Engineer: The target is an ARM repeat superfamily protein from flowering plants (Mesangiospermae), possibly just one domain of it.

Target sequence: MTIQNLFASALAHPTSPDVRIAALGAAVNLVQCLSINSDQDKMQDLLPAMMRALTDCLNSGQEASAQEALELLVELAGSESRFLRRQIADVEGAMLQVAEAAQLEDGTRHLAVEFVITLAEARERAPGLMRRLLEI

Starting minibinder: SEEEKEELRKEIKEKLKKLEEYIKGNPEKPDDSYFEVVDELYEIGKKYDSEKLLKVAKNIFIILANL

How does the binder sit?

Analyst: Every structure and binding effect we discuss is computed, not measured. The binder's first and third helices form the interface. In the first, Arg9 and Lys13 make salt bridges with target Asp39, Leu16 rests against target Leu30, and Leu19, Glu20 and Ile23 cover the target's N-terminal end. In the third, Lys52 pairs with target Glu75, while Val56, Asn59, Ile60 and Ile63 lie along a largely nonpolar surface. Each candidate carries mutations made on the current lead, initially this design.

Engineer: How does Leu16Thr + Leu53Arg change binding?

Analyst: It erodes predicted binding severely, and no reliable complex emerges. In the lead, binder Leu16 meets target Leu30, and binder Leu53 grazes target Cys33. Polar replacements may suit those nonpolar partners poorly.

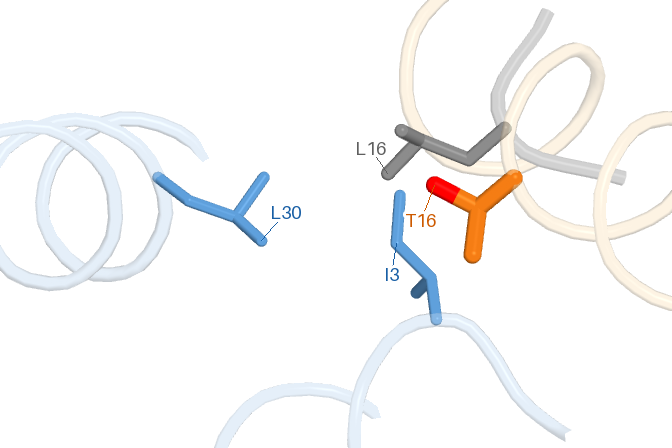
Leu16Thr beside target Ile3 and Leu30, with the old side chain gray, the new one orange and target residues blue. Dashes in these pictures mark polar contacts in a single prediction; a bond that most other predictions lack is treated as absent in the text.

Engineer: With Glu20Arg + Ile23Leu + Ile63Phe, does the binder hold on any differently?

Analyst: Yes, its predicted hold is far weaker, and its placement becomes uncertain. Binder Glu20 normally hydrogen-bonds to the backbone of target Ile3, binder Ile23 touches target Met1 and Leu6, and binder Ile63 nestles among target Leu6, Phe7, Ala10 and Ala23. Reversing the charge or crowding that hollow could each be responsible.

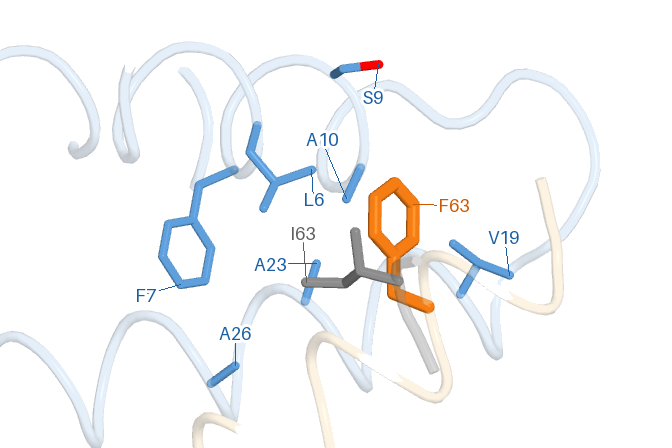
Ile63Phe among target Leu6, Phe7, Ala10 and Ala23.

Engineer: Does Lys24Glu + Ser50Asp bind more tightly or more loosely?

Analyst: Neither; it is predicted to bind about as well, so the lead stands. Glu24 gains a hydrogen bond to the backbone of target Met1, which lysine only brushed. The binder's loop position 50 stays at the fringe of target Cys33.

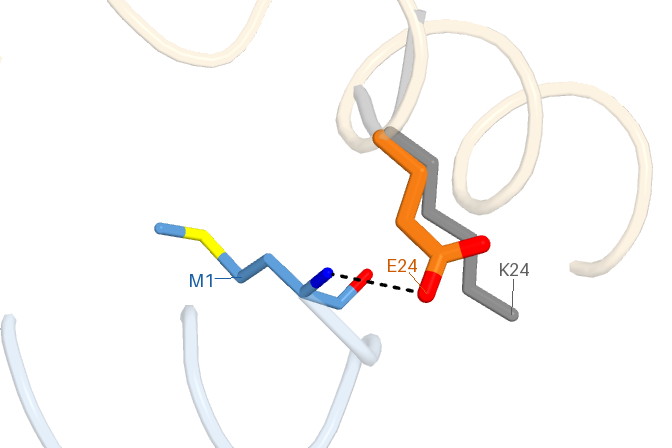
Lys24Glu beside target Met1.

Engineer: Would Ser50Pro + Asn59Asp be a step backward?

Analyst: Yes, predicted binding worsens greatly, with no dependable arrangement. Binder Asn59 lies against target Ala22 and Ala26, which offer nothing to offset a negative charge. Proline might also distort the binder's loop near target Cys33.

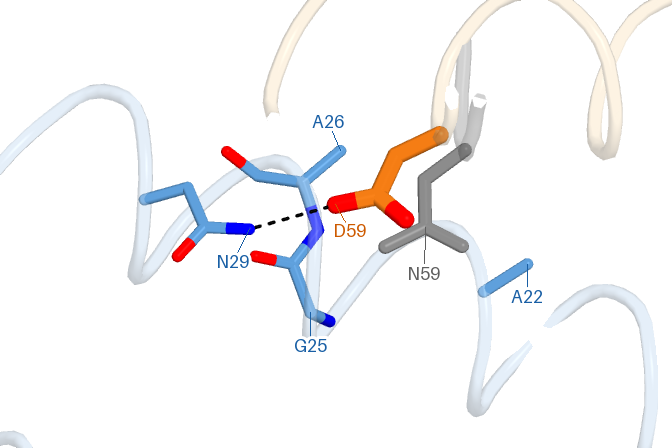
Asn59Asp near target Ala22, Gly25, Ala26 and Asn29.

Engineer: Does Arg9Leu + Glu20Met reduce affinity?

Analyst: Yes, predicted affinity falls sharply, and the model cannot place the binder with confidence. These nonpolar side chains can reproduce neither arginine's salt bridge to target Asp39 nor glutamate's hydrogen bond to target Ile3.

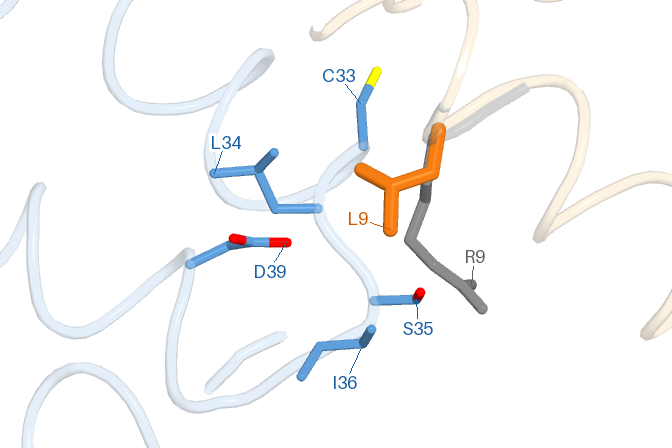
Arg9Leu near target Leu34, Ile36 and Asp39.

Engineer: Which binds more tightly, Asn59Asp + Ile62Thr + Ile63Gln or the current lead?

Analyst: The lead, by a wide predicted margin; the candidate finds no convincing position. Binder Ile62 covers target Ala22, next to the hollow that binder Ile63 fills. Making this stretch more polar probably sacrifices hydrophobic burial.

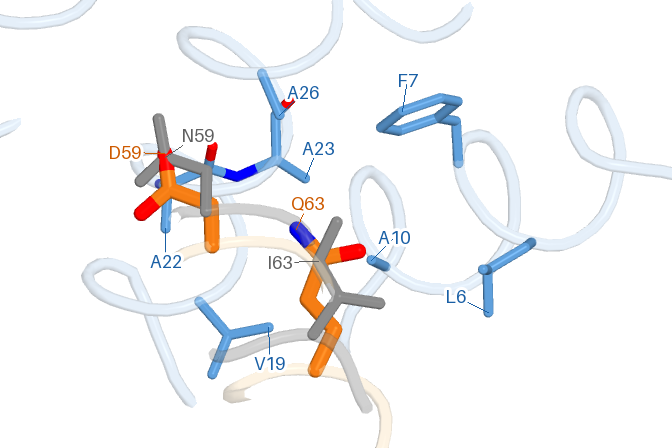
Ile63Gln and Asn59Asp facing target Leu6, Phe7, Ala22 and Ala26.

Engineer: What does Arg9Asp + Leu53Ile do to binding?

Analyst: It erodes predicted binding. Asp9 hydrogen-bonds to the backbone of target Ser35, and Ile53 sits more firmly against target Cys33. But the salt bridge to target Asp39 becomes a meeting of like charges, the likeliest cost.

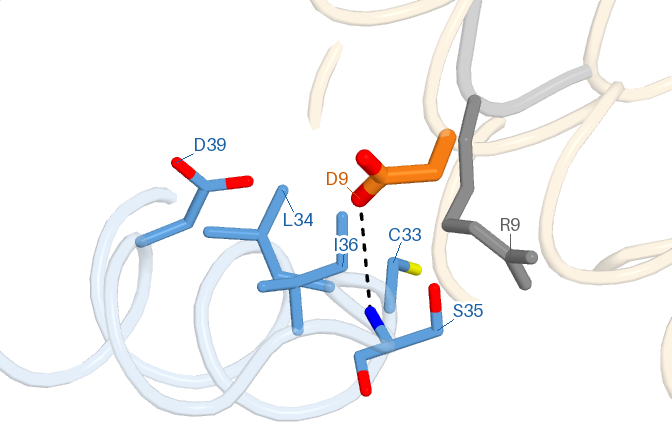
Arg9Asp near target Ser35, Ile36 and Asp39.

Engineer: If we swap in Leu16Ile + Glu20Thr + Asn66Met, does the hold change?

Analyst: Yes, the modelled hold is much weaker. Ile16 trades target Leu30 for Ile3, and the shorter Thr20 keeps target Thr2 but loses the backbone hydrogen bond. Met66 touches target Val19 just as asparagine did, so the first helix seems the likelier source of trouble.

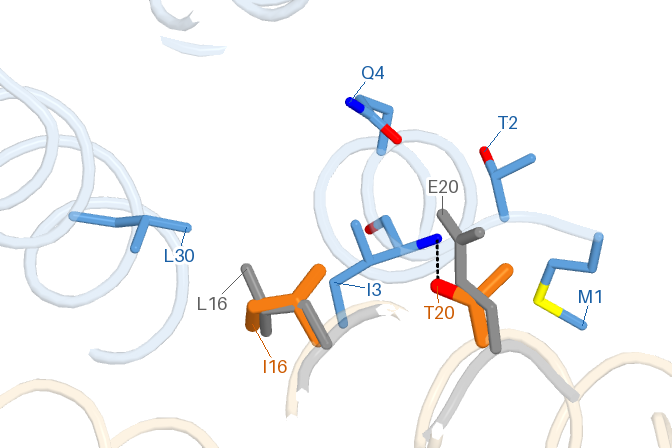
Glu20Thr and Leu16Ile near target Thr2, Ile3 and Leu30.

Engineer: Is Leu8Phe + Lys24Asp tighter or looser than the lead?

Analyst: Tighter, by prediction, and it becomes the current lead. Phe8 reaches target Cys33, where leucine had no lasting contact, and Asp24 hydrogen-bonds to the backbone of target Met1. Glutamate made that bond earlier without a net gain, which hints at the aromatic ring, though neither mutation is isolated.

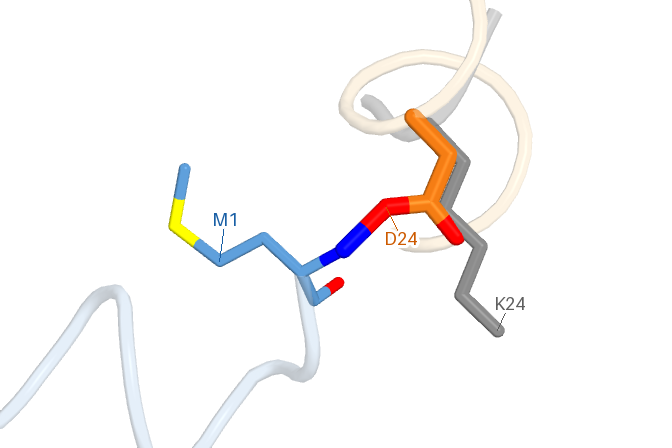
Lys24Asp beside target Met1.

Engineer: Is Ile23Tyr + Lys52Asn + Val56Thr a setback?

Analyst: Yes, predicted binding worsens. Tyr23 shifts from target Met1 to Asn5 and Leu6, and Asn52 loses the salt bridge to target Glu75. Thr56 exchanges close contact with target Asn29 and Leu30 for a hydrogen bond to the latter's backbone. Binder Glu20 also loses its hydrogen bond, and contacts gained elsewhere apparently fail to compensate.

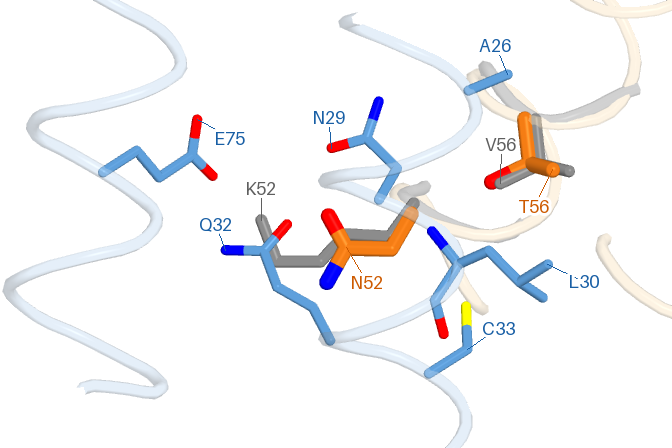
Lys52Asn and Val56Thr near target Asn29, Leu30, Gln32 and Glu75.

Engineer: Does Leu16Met + Glu20Met lower affinity?

Analyst: Yes, computed affinity decreases. Both methionines touch target Ile3, but position 16 releases target Leu30, and position 20 loses target Thr2 and the backbone hydrogen bond. Nonpolar contact with the isoleucine seems insufficient to replace them.

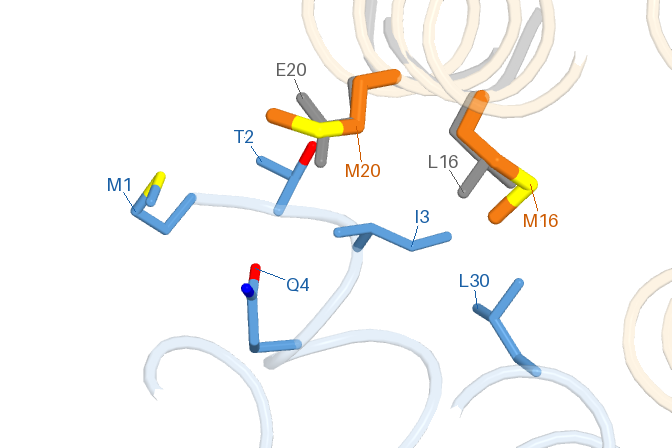
Glu20Met and Leu16Met near target Thr2, Ile3 and Leu30.

Engineer: Compare Glu20Asp + Val56Gln + Asn59Arg with the lead. Which is tighter?

Analyst: The lead is predicted to be far tighter. Asp20 keeps the hydrogen bond, while Gln56 and Arg59 bond to the backbones of target Ala26 and Gly25. However, position 56 leaves target Leu30, binder Phe8 leaves target Cys33, and binder Arg9 leaves target Leu34 and Ile36. The longer side chains may be levering the binder out of position.

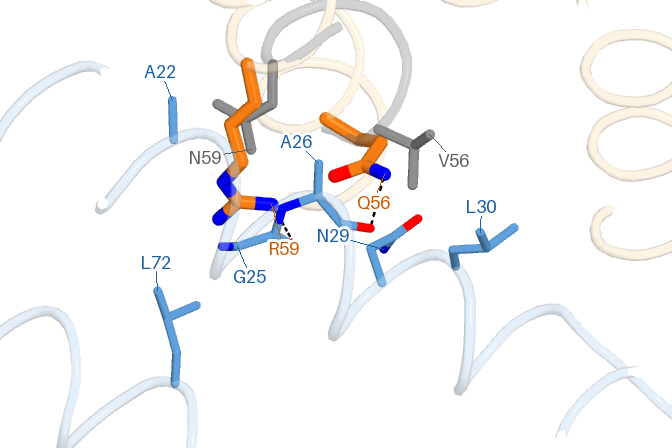
Asn59Arg and Val56Gln near target Gly25, Ala26, Asn29 and Leu30.

Engineer: How does Lys13Met + Ser50Val + Asn66Met affect binding?

Analyst: It erodes predicted binding heavily. Met13 gives up the salt bridge to target Asp39, and binder Arg9 slips off target Leu34. Val50 and Met66 keep their predecessors' contacts, so the lost charge pair is the more visible explanation.

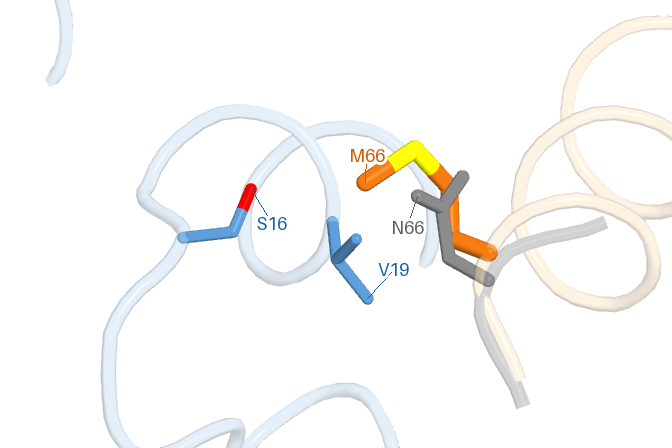
Asn66Met near target Ser16 and Val19.

Engineer: Does Leu19Arg + Leu53Phe alter the binder's hold?

Analyst: Yes, the predicted hold weakens drastically, leaving no trustworthy complex. Arginine puts a charge where leucine met target Ile3, and phenylalanine may be too bulky beside target Cys33. Either could account for it.

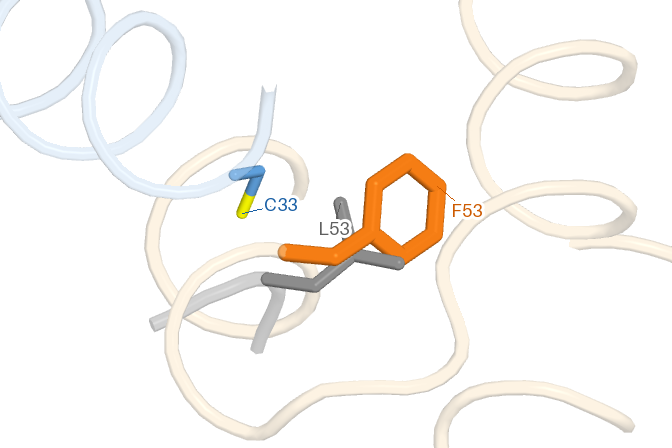
Leu53Phe beside target Cys33.

Engineer: Does Ile23Leu + Asp49Pro tighten or loosen binding?

Analyst: It tightens predicted binding and takes over as the current lead. The contacts do not explain why: Leu23 meets target Met1 as isoleucine did, and position 49 stays clear of the target. Proline might stiffen the binder's loop. The result also suggests that Ile23Leu was not the main problem when it accompanied Glu20Arg + Ile63Phe.

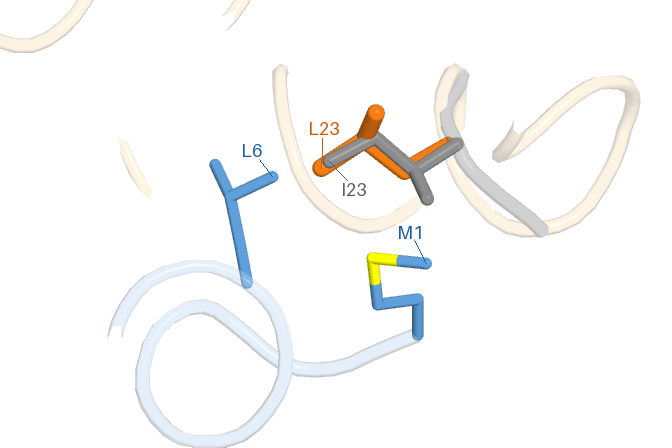
Ile23Leu beside target Met1 and Leu6.

Engineer: Would Asp24Phe + Asn59His set the binder back?

Analyst: Yes, modelled binding worsens. Phe24 only skims target Met1 and loses the hydrogen bond. His59 adds contact with target Gly25 and bonds to the backbone of target Ala26, yet, as with arginine there, extra contacts come without a better outcome.

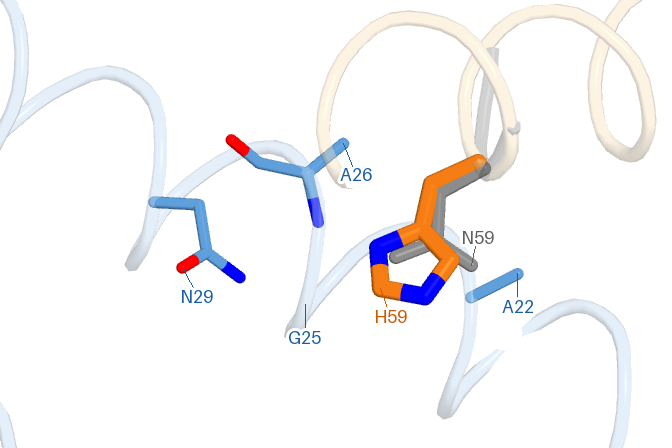
Asn59His near target Ala22, Gly25, Ala26 and Asn29.

Engineer: Does Ser1Gly + Tyr34Met + Leu53Met cost affinity?

Analyst: No, predicted affinity increases, making this the current lead. Met53 settles against target Cys33, which leucine only grazed, while binder positions 1 and 34 make no persistent target contact. A flexible nonpolar chain plausibly fits well here, although the other mutations could act through the binder's fold.

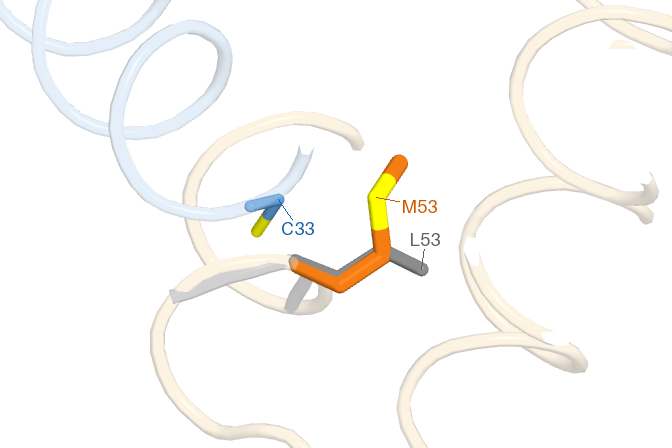
Leu53Met beside target Cys33.

Engineer: Between Glu21Lys + Phe35Tyr and the lead, which binds more tightly?

Analyst: Neither; they look equivalent in the predictions, and the lead stays. Neither position engages the target before or after. Binder Leu23 picks up target Leu6, without evident benefit.

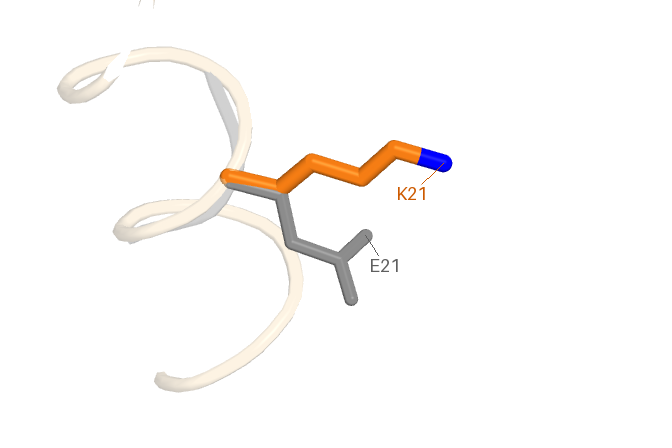
Glu21Lys, with no target residue close enough to be drawn.

Engineer: Which design is best overall?

Analyst: The one carrying Ser1Gly + Leu8Phe + Ile23Leu + Lys24Asp + Tyr34Met + Asp49Pro + Leu53Met. It is predicted to bind far better than the start, with a confidently modelled interface.

Final sequence: GEEEKEEFRKEIKEKLKKLEEYLDGNPEKPDDSMFEVVDELYEIGKKYPSEKMLKVAKNIFIILANL

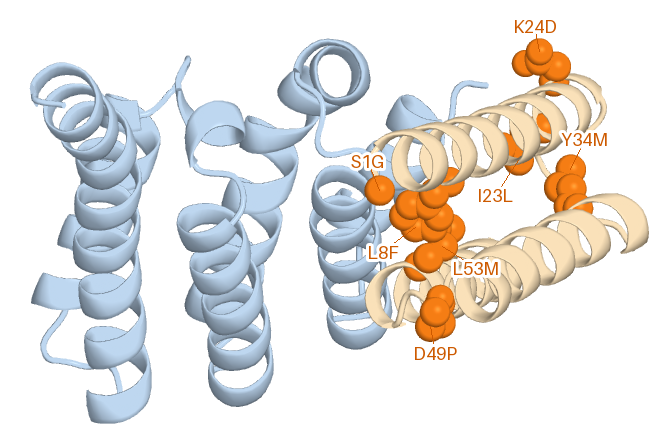
The final complex, with the target pale blue, the binder pale orange and side chains that differ from the start shown as orange spheres.

Engineer: So what does this target want from a binder?

Analyst: The predictions favor a nonpolar center with polar anchors at its edges, though the mutations came in groups, so individual roles are inferred. The center uses binder Leu16, Leu19 and Val56 against target Ile3 and Leu30, and binder Ile60 and Ile63 around target Phe7. Binder Phe8 and Met53 extend that cover to target Cys33, and binder Leu23 to target Met1.

At the edges, they favor positive side chains at binder positions 9 and 13, near target Asp39, with Lys13 keeping its salt bridge in the final design. Binder Glu20 and Asp24 suit the backbone at the target's N-terminal end, and small, neutral Asn59 suits the flat patch at target Ala22 and Ala26.

They disfavor charged or polar replacements in the center, extra bulk at binder positions 59 and 63, a negative charge facing target Asp39, and new hydrogen bonds gained at the expense of nonpolar contact.